Redesigning a minibinder for a DUF302 domain-containing protein

The target was a DUF302 domain-containing protein from Actinomycetes.

Target sequence: MDAYADPDGELGIGTVVHGDFDEVVERTRAAIAEGGFGVLTEIDVTATLRDKLGREIERLLILGACNPAFAAEALDASRDVSLVMPCNVVVREDPALGADAVRVVAMSPAAMGRMAGVAGLGDLMGRAEEMMRGIIGSLE

Starting binder sequence: HNLSPEGRERLKELMAGLNQAQFDYAALIAEMEEAGESEEALEETDDAFNDTALDFLLQIGEVLAQ

Every structure here was computed rather than measured, and each verdict on binding is a prediction drawn from the modelled interface.

1. With asparagine in place of Gln22, in the binder's first helix, the target was predicted to be bound worse than by the starting design. Gln22 had hydrogen-bonded to the target's Thr41 and Asn88 and rested against Pro86, whereas the variant could not be placed reliably. Asparagine has the same amide on a shorter side chain, so it may have lacked the reach. The starting design remained the parent, the best design so far and the basis for the next substitution.

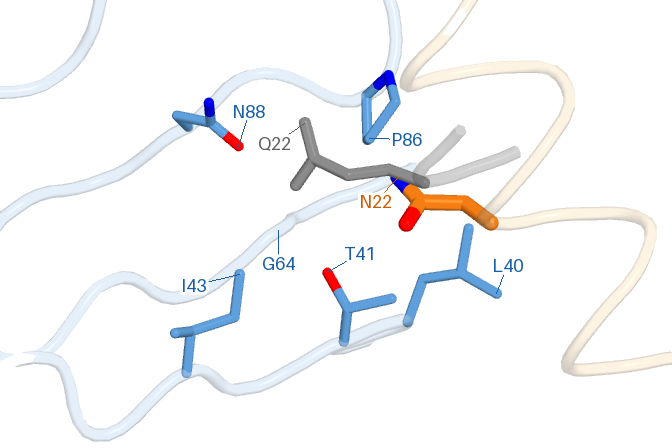
Asparagine (orange) in place of Gln22 (gray), with target residues including Thr41, Pro86 and Asn88 in blue. Throughout, dashed lines are the polar contacts of just the one model drawn; the discussion ignores those that don't recur across predictions.

2. The variant with lysine in place of Ala26 was compared with the parent, and its predicted binding was judged worse. This first-helix alanine had sat against the target's Leu40. No dependable bound structure emerged with lysine, whose length and charge probably suited that nonpolar neighbour poorly.

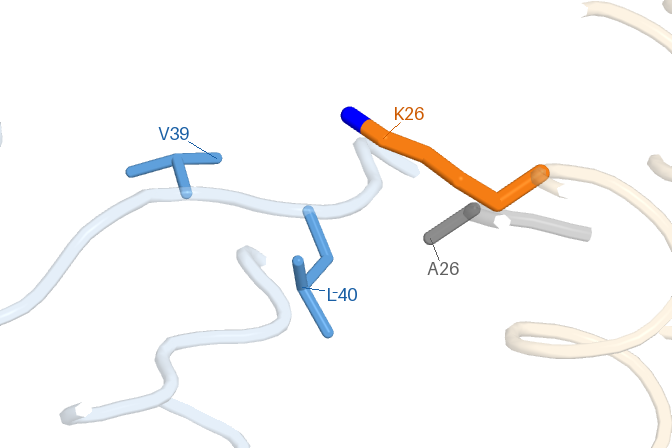
Lysine in place of Ala26, beside the target's Val39 and Leu40.

3. The computed affinity of the variant with arginine in place of Met15 came out behind the parent's. From the first helix, Met15 had nestled against the target's Met107 and Met112. The variant's position on the target was uncertain, but a likely cause was the cost of bringing a charge into that hydrophobic patch.

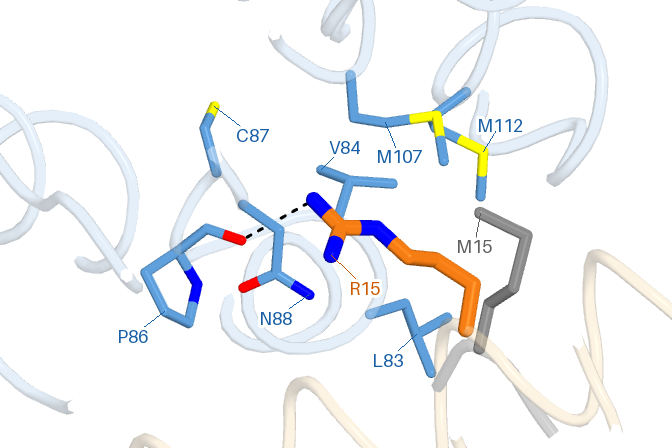
Arginine in place of Met15, near the target's Leu83, Val84, Met107 and Met112.

4. With leucine in place of Phe23, the binder was expected to hold the target far better than the parent did. The phenylalanine had made no lasting contact from its place on the first helix, while leucine settled against the target's Ser82 and Pro86. Elsewhere, binder Asn50 gained contact with target Thr48, though binder Met15 and Ala26 lost touch with target Met112 and Leu40, respectively. The smaller, branched side chain seemed to fit a surface that the rigid ring could not, and this variant became the parent.

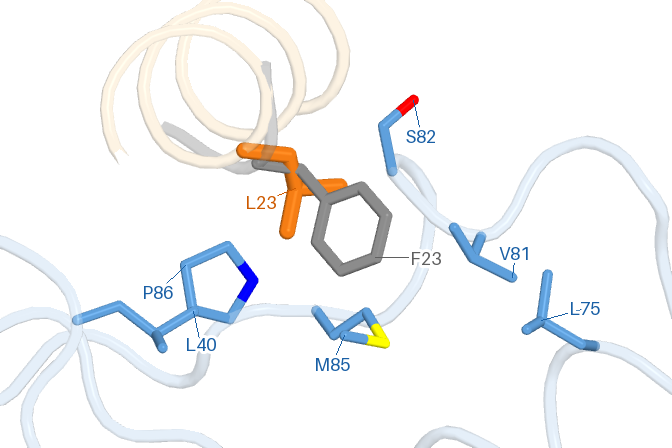
Leucine in place of Phe23, with the target's Val81, Ser82, Met85 and Pro86.

5. The variant with isoleucine in place of Phe49 was set against the new parent, and its modelled binding was judged far worse. Phe49, on the second helix, had lain against the target's Thr41 and Ile43, but isoleucine kept no consistent hold on the target. New contacts from binder Gln22 to target Ile43 and from binder Ala26 to target Leu40 did not compensate. This site apparently needed the ring's reach and breadth.

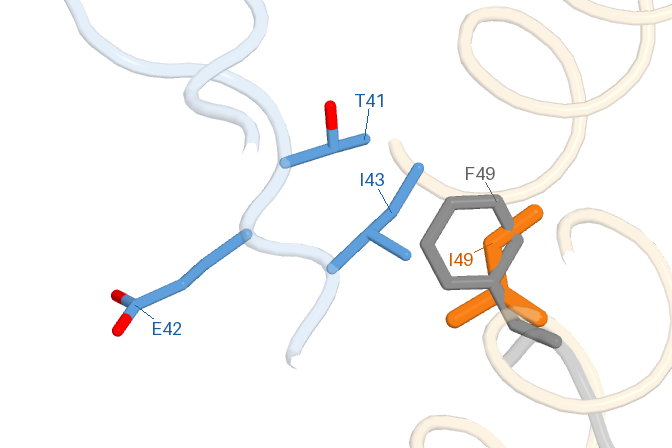
Isoleucine in place of Phe49, alongside the target's Thr41, Glu42 and Ile43.

6. Predicted affinity with aspartate in place of Ile60 fell far behind the parent's. This second-helix isoleucine had no persistent contact with the target, so the interface did not explain the result, and the variant yielded no trustworthy complex. One possibility is that the charge disturbed packing between the binder's own helices.

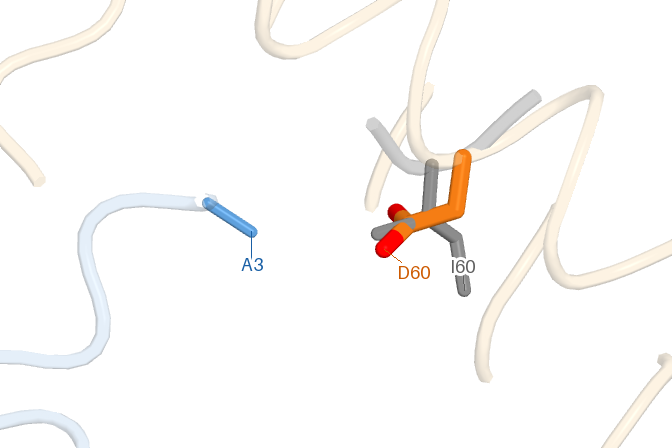
Aspartate in place of Ile60, with the target's Ala3.

7. With histidine in place of Leu58, the target was predicted to be bound far worse than by the parent. Leu58, also on the second helix, had only grazed the target's Leu53, and the variant could not be positioned with confidence. So slight a contact hardly accounted for the loss, and the more polar ring may instead have unsettled the binder itself.

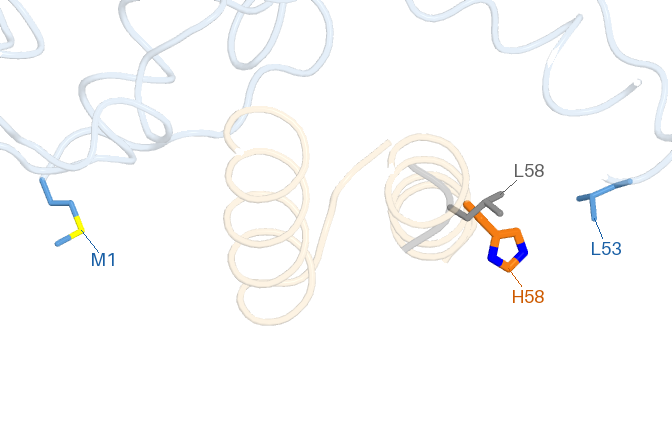
Histidine in place of Leu58, near the target's Met1 and Leu53.

8. The variant with threonine in place of Asp46 was weighed against the parent, and its computed binding was judged better. Neither side chain engaged the target consistently from this second-helix position, and binder Asn50 lost its hydrogen bond to the backbone of target Asp44. The contacts therefore left the gain unexplained, although shedding a negative charge might have helped against an acidic target. This variant became the parent, carrying both Leu23 and Thr46.

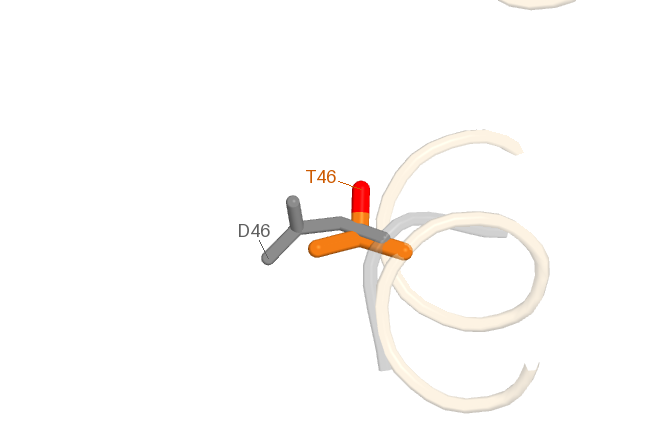
Threonine in place of Asp46, with no target residue close enough to be drawn.

9. The modelled affinity of the variant with proline in place of Gln20 came out far behind the parent's. Gln20 had touched and hydrogen-bonded to the target's Ser82, and no convincing bound arrangement was found for the variant. Proline cannot make that bond and lacks the backbone NH that a helix relies on, so it probably distorted the first helix as well.

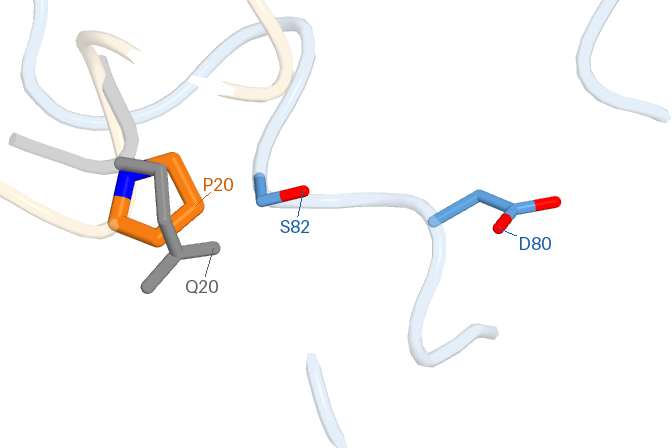
Proline in place of Gln20, beside the target's Asp80 and Ser82.

10. With threonine in place of Asn50, the binder was expected to hold the target less well than the parent did. In this parent, Asn50 on the second helix only brushed the target's Glu42, Ile43 and Thr48. Threonine made firmer contact with Thr48 but formed no hydrogen bond to the target, perhaps because it was too short to reach a partner.

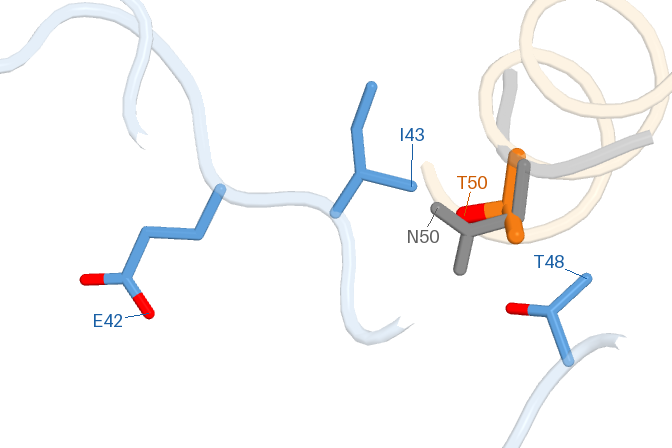
Threonine in place of Asn50, with the target's Glu42, Ile43 and Thr48.

11. The variant with arginine in place of Leu23 was compared with the parent, and its predicted binding was judged far worse. Arginine kept the contact with target Ser82 but traded Pro86 for Met85, hydrogen-bonding to its backbone. Meanwhile, binder Asn19 lost its own bond to that backbone, and binder Gln20 lost both its bond and its packing with target Ser82. The long side chain appeared to win its contacts by displacing useful neighbours.

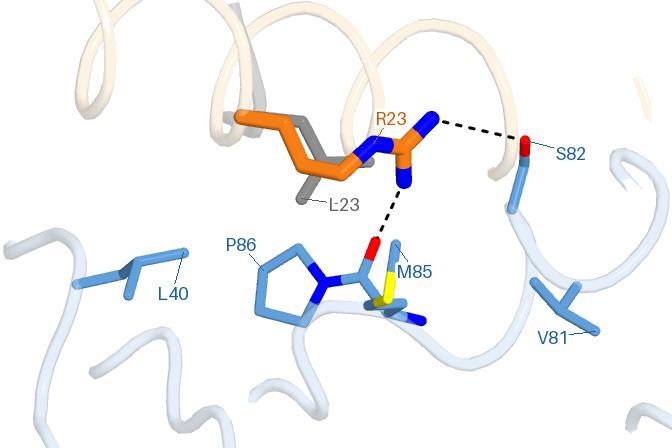
Arginine in place of Leu23, near the target's Ser82, Met85 and Pro86.

12. Computed affinity with phenylalanine in place of Asn50 trailed the parent's. The ring leaned on the target's Ile43, where asparagine had made only glancing contact with Glu42, Ile43 and Thr48. As with threonine, extra packing alone was not enough, which suggested that the polar groups on this stretch of the target were still poorly served.

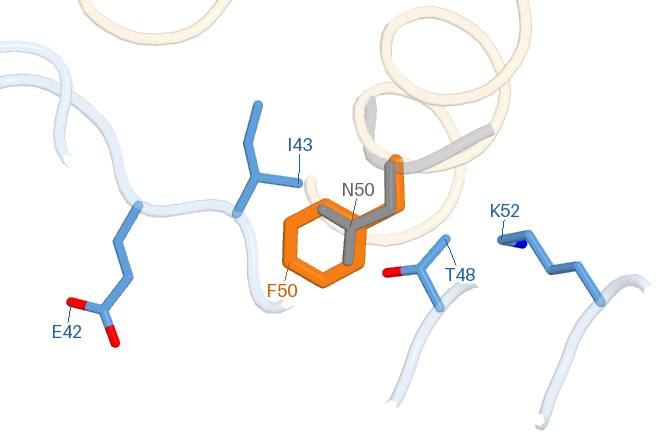
Phenylalanine in place of Asn50, with the target's Glu42, Ile43, Thr48 and Lys52.

13. With glutamine in place of Asn50, the target was predicted to be bound better than by the parent. Glutamine hydrogen-bonded to the backbone of the target's Glu42 and Asp44, and it both touched and bonded to Thr48. Its extra methylene group probably carried the amide to partners just beyond asparagine's comfortable reach. This variant became the parent, adding Gln50 to Leu23 and Thr46.

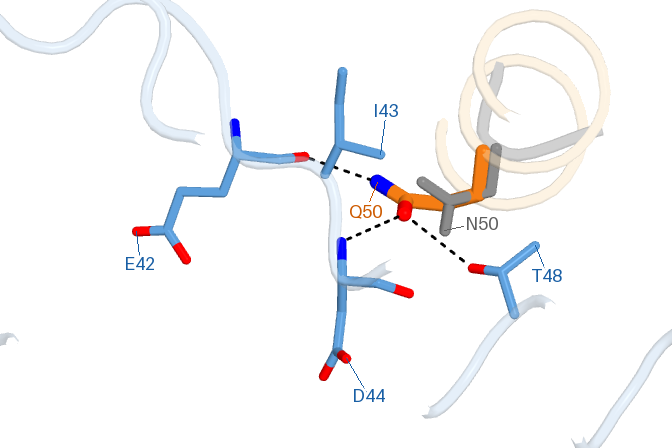
Glutamine in place of Asn50, alongside the target's Glu42, Ile43, Asp44 and Thr48.

14. The variant with arginine in place of Gln50 was set against that parent, and its modelled binding was judged worse. Arginine kept the interactions with target Thr48 and added a salt bridge to the target's Asp51, but gave up the backbone bonds to Glu42 and Asp44. Elsewhere, binder Lys12 bonded to the backbone of target Met115, binder Leu11 lost contact with that methionine, and binder Leu54 reached target Leu53. The bonds to the target's strand seemed to be worth more than the new charge pair.

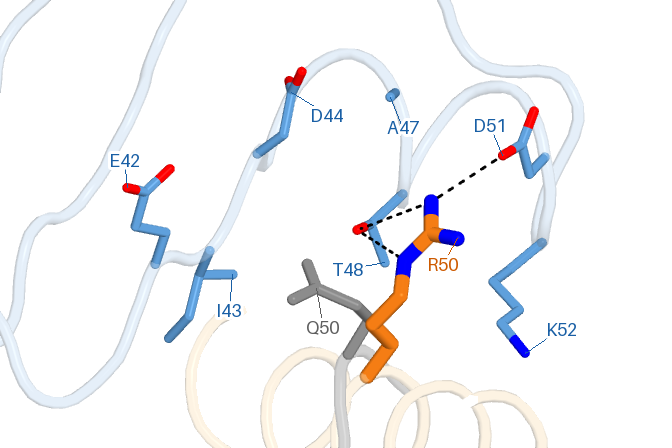
Arginine in place of Gln50, with the target's Glu42, Asp44, Thr48 and Asp51.

15. The predicted affinity of the variant with phenylalanine in place of Leu18 came out about even with the parent's. This first-helix leucine had skimmed the target's Tyr4, Ile43 and Asn88, whereas the ring pressed against Ile43, Ile62 and Asn88. Binder Asn19 also gained a hydrogen bond to target Asn88, but binder Leu11 lost contact with target Met115. The gains and the loss may have cancelled, and the parent was kept.

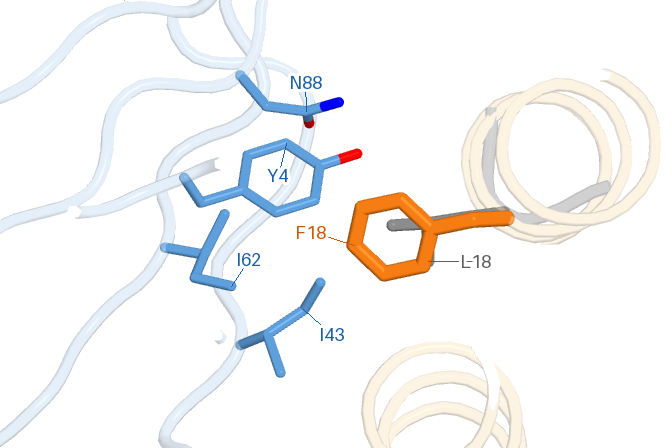
Phenylalanine in place of Leu18, among the target's Tyr4, Ile43, Ile62 and Asn88.

16. With asparagine in place of Ala16, the binder was expected to hold the target about as well as the parent did. Asparagine preserved this first-helix position's contact with target Leu83 and added hydrogen bonds to that residue's backbone and to target Ser82. Those bonds may only have repaid the cost of stripping water from the amide. The substitution was not carried forward.

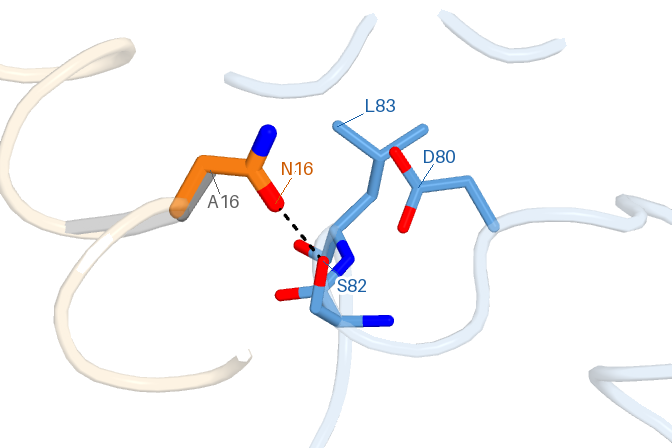
Asparagine in place of Ala16, near the target's Asp80, Ser82 and Leu83.

17. The variant with leucine in place of Gln22 was compared with the parent, and its computed binding was judged far worse. Leucine could not supply glutamine's hydrogen bonds to the target's Thr41 and Asn88, and no reliable complex emerged. Taken with the earlier asparagine variant, this suggested that position 22 needed both a polar tip and the length to deliver it.

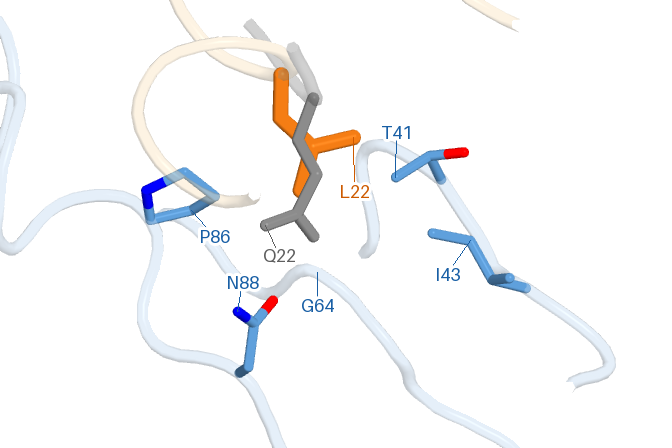
Leucine in place of Gln22, with the target's Thr41, Ile43, Pro86 and Asn88.

The best design overall was variant 13, with leucine in place of Phe23, threonine in place of Asp46 and glutamine in place of Asn50. It was predicted to bind far better than the starting design, and its interface was modelled with confidence.

Final binder sequence: HNLSPEGRERLKELMAGLNQAQLDYAALIAEMEEAGESEEALEETTDAFQDTALDFLLQIGEVLAQ

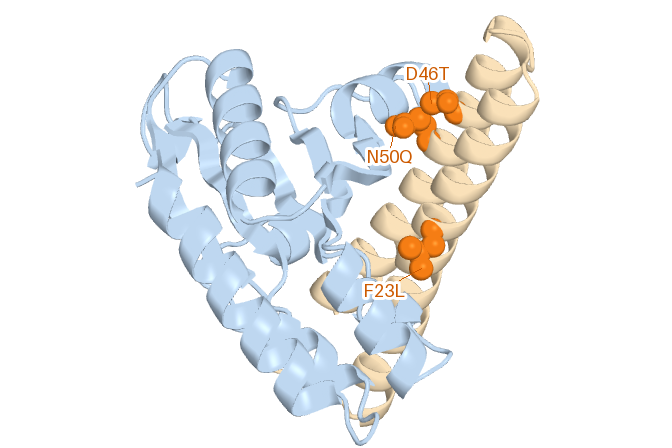
The whole final complex, with the target in pale blue, the binder in pale orange and the side chains that differ from the start as orange spheres.

On the binder's first helix, the predictions favoured methionine at 15 against the target's methionine patch, glutamine at 20 to bond with target Ser82, glutamine at 22 to reach target Thr41 and Asn88, and a compact leucine at 23 against target Ser82 and Pro86. On the second helix, they favoured an aromatic ring at 49 over target Thr41 and Ile43, glutamine at 50 to bond with the backbone of the same strand, and threonine over aspartate at 46. Binder Asn19 also bonded to the target's backbone, and binder Asp51 paired with target Lys52, though neither was varied.

The predictions argued against long, positively charged side chains at binder positions 15, 23, 26 and 50, proline at 20, and polar replacements for binder Leu58 and Ile60, even though those residues had little contact with the target. Extra contacts at 16 and 18 brought no clear predicted gain. Overall, the models favoured nonpolar side chains shaped to their patch of the target and amides just long enough to reach their partners.